# Reading a Hydrolase Surface Through a Nanobody

## The surface to be covered

Let us start with the surface the binder has to cover. The target is a bacterial alpha/beta hydrolase, and the nanobody sits over a long loop rich in aromatic residues and prolines, with helices and further loops around it. Some of this ground is greasy, some is charged, and much of it offers exposed backbone for hydrogen bonding.

Target sequence: MAESVSVLYCPGLDGNAREMEPVVELLPDHVRVEPFYYPTLPRVSFEELARLIAIRLQERPGGRRLLAGCSFGGAVAQMVALLQPGCLDGLFLVVTFNHEAEAFASMLGRAAVKVLPDFVLRPVTRALARWKLAGGLDEESNERFLKSITSVDPRLLAARLAMLKGFDVRARLGEIKIPVDVVYSSDDPISASPAQLEGWKRLPEGRVSGVKGGHVAQRQAPEDIARLLLAWIERVTGAK

Starting nanobody sequence: EVQLVESGGGLVQAGGSLRLSCVASGIGPNLDNMAWYRQPPGNERDWVATIFFGYTYYADSVKGRFTVSRDNAKNTLYLQMNSLEPEDTATYYCWDQKNFIWGQGTLVTVSS

This is the structural model for those sequences.
Amino acid sequence: MAESVSVLYCPGLDGNAREMEPVVELLPDHVRVEPFYYPTLPRVSFEELARLIAIRLQERPGGRRLLAGCSFGGAVAQMVALLQPGCLDGLFLVVTFNHEAEAFASMLGRAAVKVLPDFVLRPVTRALARWKLAGGLDEESNERFLKSITSVDPRLLAARLAMLKGFDVRARLGEIKIPVDVVYSSDDPISASPAQLEGWKRLPEGRVSGVKGGHVAQRQAPEDIARLLLAWIERVTGAK
Amino acid sequence: EVQLVESGGGLVQAGGSLRLSCVASGIGPNLDNMAWYRQPPGNERDWVATIFFGYTYYADSVKGRFTVSRDNAKNTLYLQMNSLEPEDTATYYCWDQKNFIWGQGTLVTVSS
Repeated sequence: MAESVSVLYCPGLDGNAREMEPVVELLPDHVRVEPFYYPTLPRVSFEELARLIAIRLQERPGGRRLLAGCSFGGAVAQMVALLQPGCLDGLFLVVTFNHEAEAFASMLGRAAVKVLPDFVLRPVTRALARWKLAGGLDEESNERFLKSITSVDPRLLAARLAMLKGFDVRARLGEIKIPVDVVYSSDDPISASPAQLEGWKRLPEGRVSGVKGGHVAQRQAPEDIARLLLAWIERVTGAK
Repeated sequence: EVQLVESGGGLVQAGGSLRLSCVASGIGPNLDNMAWYRQPPGNERDWVATIFFGYTYYADSVKGRFTVSRDNAKNTLYLQMNSLEPEDTATYYCWDQKNFIWGQGTLVTVSS
């Protein structure tokens, strides 16, 4: 009997874990992906999220403490590894970054969100997300992503974007001694940028793989991501 | 599928109290990451309160007057609103981050 494995998953900027469903549907029954649902708070820090996630990892009975994250959730997952050392046995990162991507730096700041009405913010947020984030996706996946990101409080999105301002863990990636697998998406201007790919070389136990797709590659390349996730689980659990 | 239904709104005089309910139905009965928002007439939806794994958080404008709570057996999130002011007049919505869904809203009118 295969041993049961559970992976805690940090979703992207909007907090929507359904983006991972196409991958999860391809996993064997003994592998579970459990979403971490971010608190609905107008202000939260990486320190606070890392503490909450570490608690969730410690609450799981036995086995390896496995954490995955996509996009914003990948930044959160890296910060968990750095701010809560020893709480993780493996890290799986999808379409994410090791320092602030330019796409996020050019989105609306918190000051604009505080003073503009939603009838301005929501269309502008949609347009920026389509321009900066949705590239390389098919139109159905783009519309699902855009619908998701515009259904969330824009002030909450702005708060999470503010967490990414100045985010840069490149100098600290060497502290992450556990196995880290990184999946970038070839048509994703965020994860496939040369600067991001160069940064991952600092991981002592890093492995970097590419898939074809855009920023939400879980819907465009779910088979490849499922295969890479299972290979990472085998790598961490030591299948010997 | 998860569905959220708010109730308990109505007309109340300033200084009065109301308790709002948000009944969750469908898969996922745990009410451990939910929020209350409100939309005043002619204005945007504003965050009011959040419950997160037993911790509670409040907007400054309602702190000390409003209390969020839950009854997991009934799959119901509550918002107890005391010392109501005319500025609290709004349609109140619950938000479920786990299921990524809004309720339909319930109207609260506070008369001066």

Residues are numbered sequentially along each chain shown, not by an antibody scheme. The structures here are computed, and so is every verdict on whether a change strengthens, weakens or preserves binding; nothing was measured.

On the target, the central loop runs from Phe36 to Pro42. Asp14 to Asn16 and Ser148 to Asp153 lie on one side, and the helix residues Leu52, Arg56 and Glu59 on another. The binder reaches them with three loops, CDR1, CDR2 and CDR3, helped by its framework.

## CDR2 over the central loop

Problem: Thr50 of the binder is in CDR2. Assuming the T50L variant were built, would it beat the starting design, our first current lead, at binding the target?

Solution: Probably not; it is predicted to fall short. Thr50 hydrogen-bonds to the backbone of target Thr40 and packs against Thr40 and Leu41. The model finds no reliable placement for Leu50. Leucine's side chain cannot hydrogen-bond, which may be the cost.

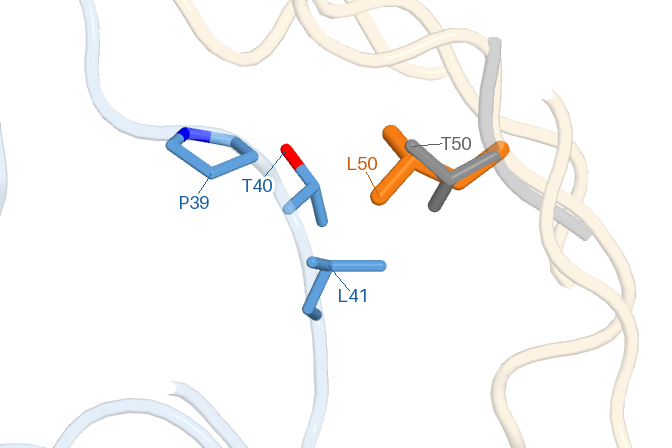
T50L, with the old side chain in gray, the new one in orange and target residues Pro39, Thr40 and Leu41 in blue; the variant is laid onto the earlier design's pose. Here and below, any dashes link polar atoms that lie close in one sampled model; a bond that most other predictions lack is treated as absent in the text.

Problem: Now two replacements come together, Y57I in CDR2 and F100N in CDR3. Could you let me know whether the pair is likely to hurt the interaction with the target?

Solution: Yes, it likely hurts it. In the lead, Tyr57 packs on target Leu41, while Phe100 fills a patch formed by Asp14, Asn16, Ser148, Ser151 and Val152. Neither new residue is placed dependably. Both replacements remove an aromatic ring, a plausible cost, but this design cannot say which matters more.

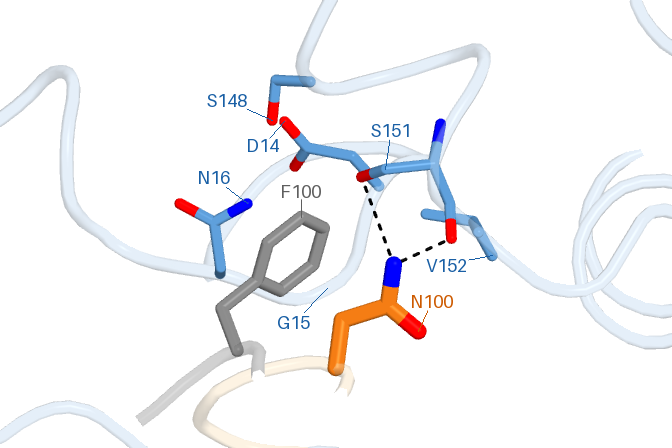
F100N beside target residues Asp14, Gly15, Asn16, Ser148, Ser151 and Val152.

Problem: Phe52 is also in CDR2. Is F52K deleterious to binding of the target?

Solution: Yes, deleterious, by prediction. Phe52 packs against target Phe36, Pro39 and Leu52, a largely nonpolar group. Lys52 has no trustworthy modelled position. Lysine trades an aromatic ring for a flexible charged chain, probably a poor match for these neighbors.

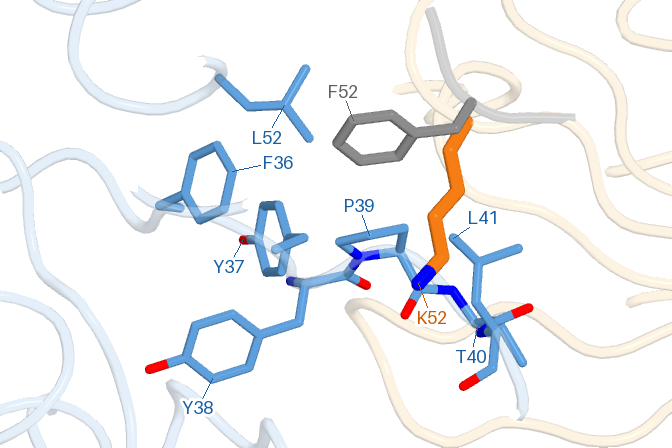
F52K among target residues Phe36 to Leu41 and Leu52, the variant laid onto the earlier design's pose.

Problem: Take the same position with a different residue, and add a second change: F52M with Y57T. Is this double variant a stronger binder than the current lead?

Solution: No, it is predicted to be weaker. The lead's Phe52 covers Phe36, Pro39 and Leu52 of the target, and its Tyr57 covers Leu41. The model is unsure where Met52 and Thr57 go. Methionine is nonpolar, so greasiness alone does not rescue the pair; the loss of two rings may count, though the two effects cannot be separated.

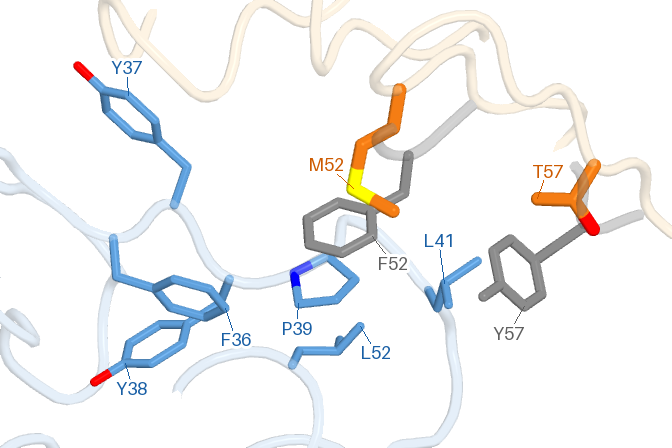
F52M and Y57T near target residues Phe36, Tyr37, Tyr38, Pro39, Leu41 and Leu52.

Problem: Move to the neighboring CDR2 residues, and replace both: F53Y and G54R. Assuming this variant were built, would it beat the current lead?

Solution: Most likely yes, and by a wide margin. Phe53 makes only marginal contact with target Arg56, whereas Tyr53 packs on it and hydrogen-bonds to it. Neither Gly54 nor Arg54 holds a steady contact here, and Thr50 loses its packing on Leu41. Tyrosine's added hydroxyl suits a charged partner, so it may supply much of the gain, but the pair was changed together. Tyr53 and Arg54 both go forward in the new lead.

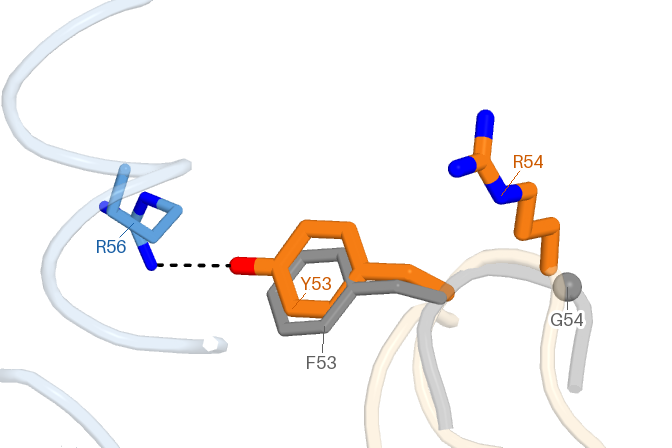
F53Y and G54R beside target residue Arg56.

## CDR3 and the neighboring CDR1

Problem: Return to Phe100 in CDR3, this time alone. Is F100Q likely to hurt the interaction with the target?

Solution: No, the interaction probably stays about the same. Phe100 packs on target Asp14, Asn16, Ser148 and Val152. Gln100 keeps the packing on Asn16 and hydrogen-bonds to Ser148, Ser151 and the backbone of Asp14. Meanwhile Gln97 and Trp102 lose their hydrogen bonds to the backbones of Gly15 and Ser151. New polar contacts seem to offset what is lost. The lead keeps Phe100.

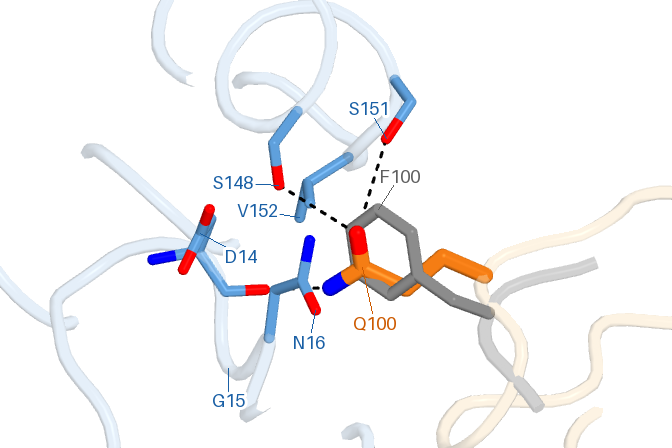
F100Q among target residues Asp14, Gly15, Asn16, Ser148, Ser151 and Val152.

Problem: Two positions earlier in CDR3 sits Lys98. Is K98E, which reverses its charge, deleterious to binding of the target?

Solution: No; it is predicted to be advantageous. Both Lys98 and Glu98 pack on target Tyr37, so that contact does not explain the gain. Elsewhere Phe100 picks up packing on Gly15 while Gln97 gives up its hydrogen bond to the backbone there. The reason stays open. Glu98 joins Tyr53 and Arg54 in the current lead.

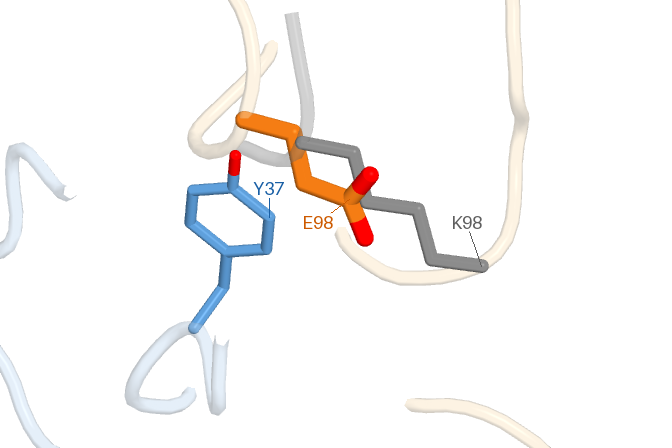
K98E beside target residue Tyr37.

Problem: Asn33 belongs to CDR1. Is the N33K variant a stronger binder than the current lead?

Solution: No, it is predicted to be far weaker. Asn33 hydrogen-bonds to the backbones of target Tyr37 and Tyr38, and the model offers no dependable position for Lys33. A longer, charged side chain probably does not suit a spot held by a short, neutral one.

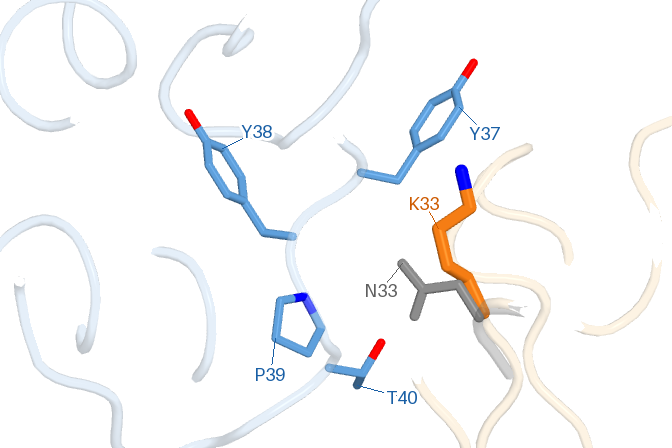
N33K near target residues Tyr37, Tyr38, Pro39 and Thr40, the variant laid onto the earlier design's pose.

## CDR2 between helix and loop

Problem: Arg54 arrived together with Tyr53. Assuming the R54S variant were built, would it beat the current lead?

Solution: Probably not; the two are expected to be about even. In this lead Arg54 forms a salt bridge with target Glu59, and Ser54 has no steady contact. Gln97 regains its hydrogen bond to the backbone of Gly15 but loses one to Thr40, and Phe100 loses its packing on Gly15. The salt bridge therefore looks dispensable in the model, perhaps because an exposed charge pair adds little. Arg54 stays.

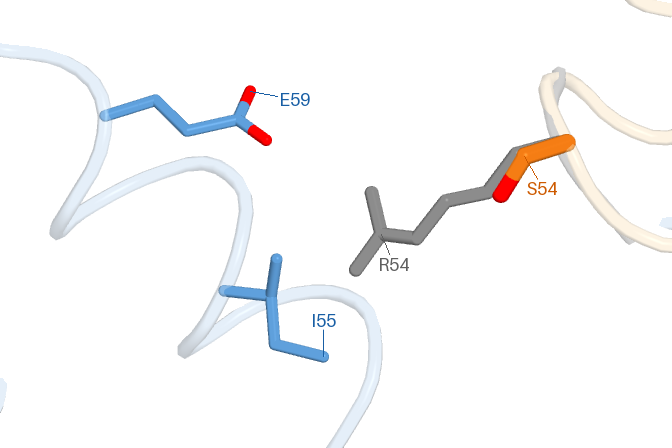
R54S near target residues Ile55 and Glu59.

Problem: What of its partner? Could you let me know whether Y53M is likely to hurt the interaction with the target?

Solution: Yes, it likely hurts it badly. Tyr53 hydrogen-bonds to target Arg56. With Met53 the whole predicted pose changes, and the new side chain packs on Glu21, Val24 and Glu25 instead. Methionine has neither the ring nor the hydroxyl, so tyrosine's chemistry probably helps hold the original arrangement.

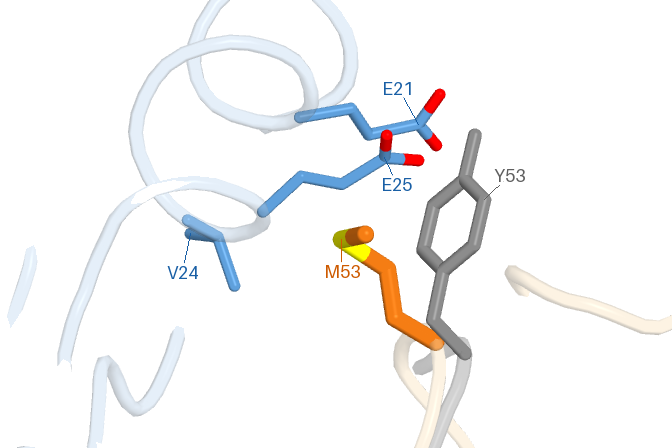
Y53M near target residues Glu21, Val24 and Glu25, the old binder laid onto the new pose.

Problem: Next, a pair of modest changes: A35V in CDR1 and Y57F in CDR2. Is the pair deleterious to binding of the target?

Solution: No, it is predicted to be close to neutral. Val35 packs on target Thr40 as Ala35 does, and Phe57 packs on Leu41 as Tyr57 does. Around them, Asn33 loses its hydrogen bonds to the backbones of Tyr37 and Tyr38, the binder's Tyr37 loses packing on Thr40, and Gln97 gains a hydrogen bond to the backbone of Tyr38. Phenylalanine retains the aromatic ring, which may be what Leu41 needs. The lead is unchanged.

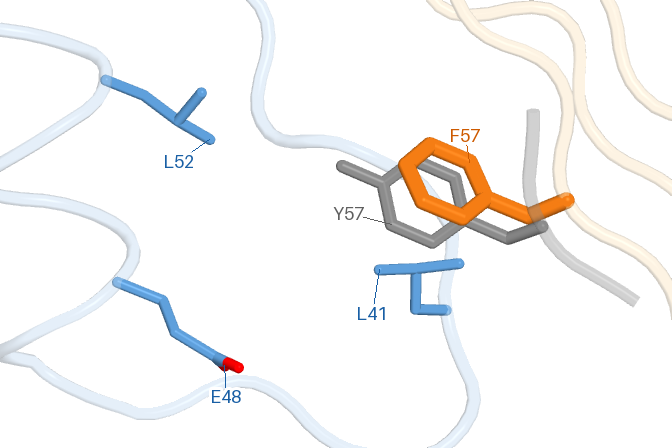
Y57F near target residues Leu41, Glu48 and Leu52.

Problem: Phe52 comes up again. Is the F52H variant a stronger binder than the current lead?

Solution: Yes, stronger, by prediction. Phe52 packs on target Phe36, Pro39 and Leu52. His52 keeps the first two and adds a hydrogen bond to the backbone of Tyr37. Asn33 and Gln97 now pack on Tyr37, and Gln97 again hydrogen-bonds to the backbone of Gly15, though Asn33 loses its two backbone hydrogen bonds and Tyr53 its hydrogen bond to Arg56. Histidine is both aromatic and polar, which probably suits this mixed site. His52 enters the lead beside Tyr53, Arg54 and Glu98.

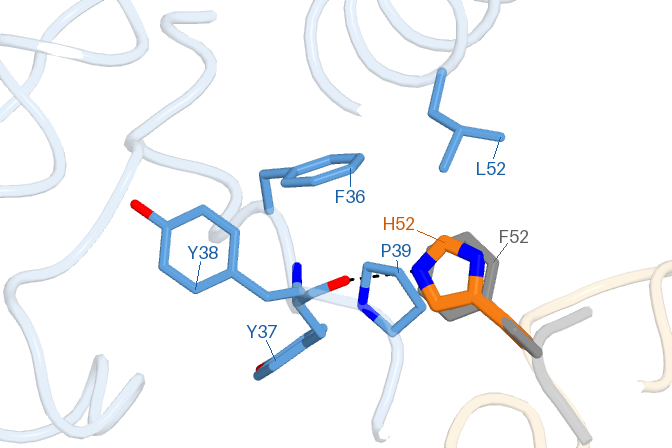
F52H among target residues Phe36, Tyr37, Tyr38, Pro39 and Leu52.

Problem: Consider Y53L in CDR2 together with W95F in CDR3. Assuming this variant were built, would it beat the current lead?

Solution: Probably not; it is predicted to fall far short. Tyr53 packs on target Arg56, and Trp95 on Thr40 and Val152. Neither replacement gets a believable placement. Leucine lacks tyrosine's ring and hydroxyl, a likely handicap, but the smaller ring at position 95 could contribute too.

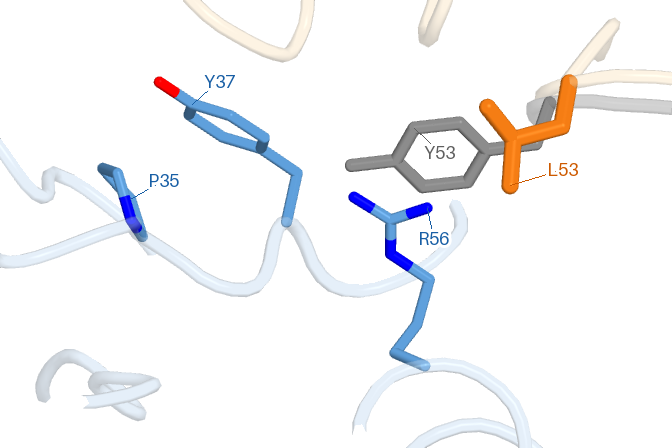
Y53L near target residues Pro35, Tyr37 and Arg56, the variant laid onto the earlier design's pose.

## Around Tyr37 and Leu41

Problem: Asn33 of CDR1 once more, now with a nonpolar residue of similar size. Is N33L likely to hurt the interaction with the target?

Solution: Yes, it likely hurts it severely. In this lead Asn33 packs on target Tyr37, and Leu33 cannot be placed with any assurance. As size barely changes, the loss of polarity is the likelier problem.

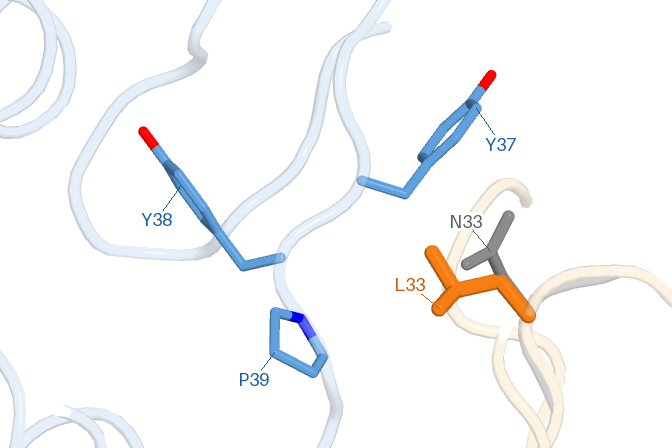
N33L near target residues Tyr37, Tyr38 and Pro39, the variant laid onto the earlier design's pose.

Problem: Take two CDR2 replacements, Y53W and Y57S. Is the pair deleterious to binding of the target?

Solution: Yes, strongly deleterious, by prediction. Tyr53 packs on target Arg56 and Tyr57 on Leu41; the model commits to no position for Trp53 or Ser57. Serine is too small to replace a ring over Leu41, which may explain part of the loss, but tryptophan's share is unknown.

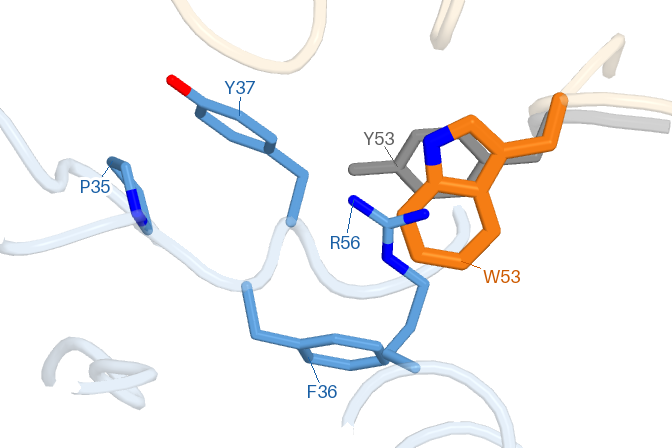
Y53W near target residues Pro35, Phe36, Tyr37 and Arg56, the variant laid onto the earlier design's pose.

Problem: Gln97 is in CDR3. Is the Q97K variant a stronger binder than the current lead?

Solution: No, it is predicted to be much weaker. Gln97 hydrogen-bonds to the backbone of target Gly15 and packs on Tyr37. Lys97 has no settled place in the model. The added positive charge is probably unwelcome here.

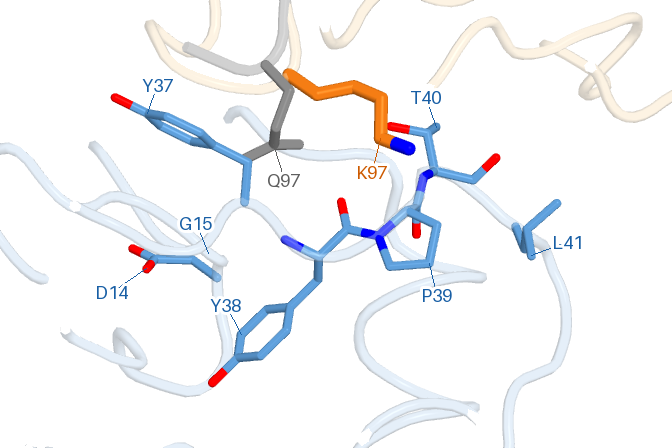
Q97K near target residues Asp14, Gly15 and Tyr37 to Leu41, the variant laid onto the earlier design's pose.

Problem: Finally, Tyr57 alone. Assuming the Y57R variant were built, would it beat the current lead?

Solution: Probably not; a large loss is predicted. Tyr57 packs on target Leu41, and the model gives Arg57 no credible position. A charged, non-aromatic side chain is likely a poor partner for leucine.

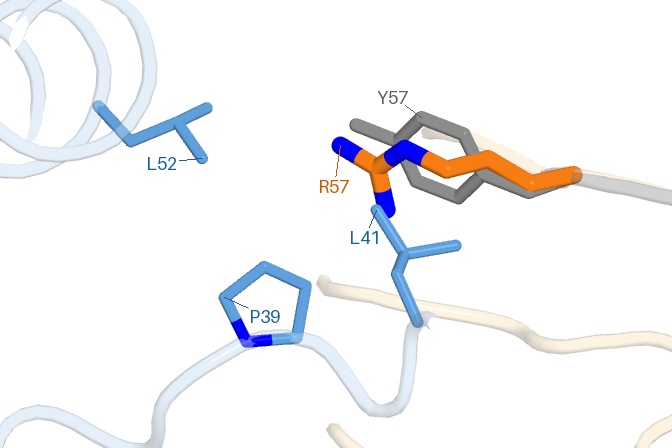
Y57R near target residues Pro39, Leu41 and Leu52, the variant laid onto the earlier design's pose.

## The lead that remains

The overall best design carries F52H, F53Y, G54R and K98E, and is predicted to bind far better than the starting nanobody.

Final nanobody sequence: EVQLVESGGGLVQAGGSLRLSCVASGIGPNLDNMAWYRQPPGNERDWVATIHYRYTYYADSVKGRFTVSRDNAKNTLYLQMNSLEPEDTATYYCWDQENFIWGQGTLVTVSS

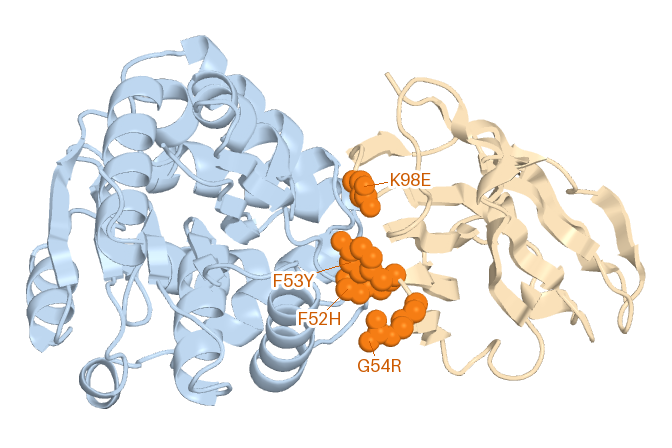
The whole final complex, with the target in pale blue, the binder in pale orange and the side chains that differ from the start as orange spheres.

## What this target wants from a binder

The predictions favor a binder that fits the central loop closely with neutral or aromatic side chains. At position 52, facing Phe36 and Pro39, they favor an aromatic residue that can also hydrogen-bond: histidine over phenylalanine, and phenylalanine over lysine. At 57, over Leu41, they favor an aromatic ring; phenylalanine appears to serve about as well as tyrosine, though it was tried only alongside A35V. At 53, beside Arg56, tyrosine is the best choice seen. Methionine alone does far worse, while leucine and tryptophan were tried only in pairs.

Short, neutral polar residues suit two other places: asparagine at 33, near Tyr37, and threonine at 50, near Thr40. Glutamine fits at 97, between Gly15 and Tyr37. Position 100 is more forgiving, accepting phenylalanine or glutamine, and at 54 the salt bridge to Glu59 seems optional.

Above all, the predictions advise against new positive charge at 33, 52, 57 or 97. Each such replacement, tried alone, is expected to weaken binding, whereas exchanging lysine for glutamate at 98 is expected to help, for reasons the contacts leave unclear.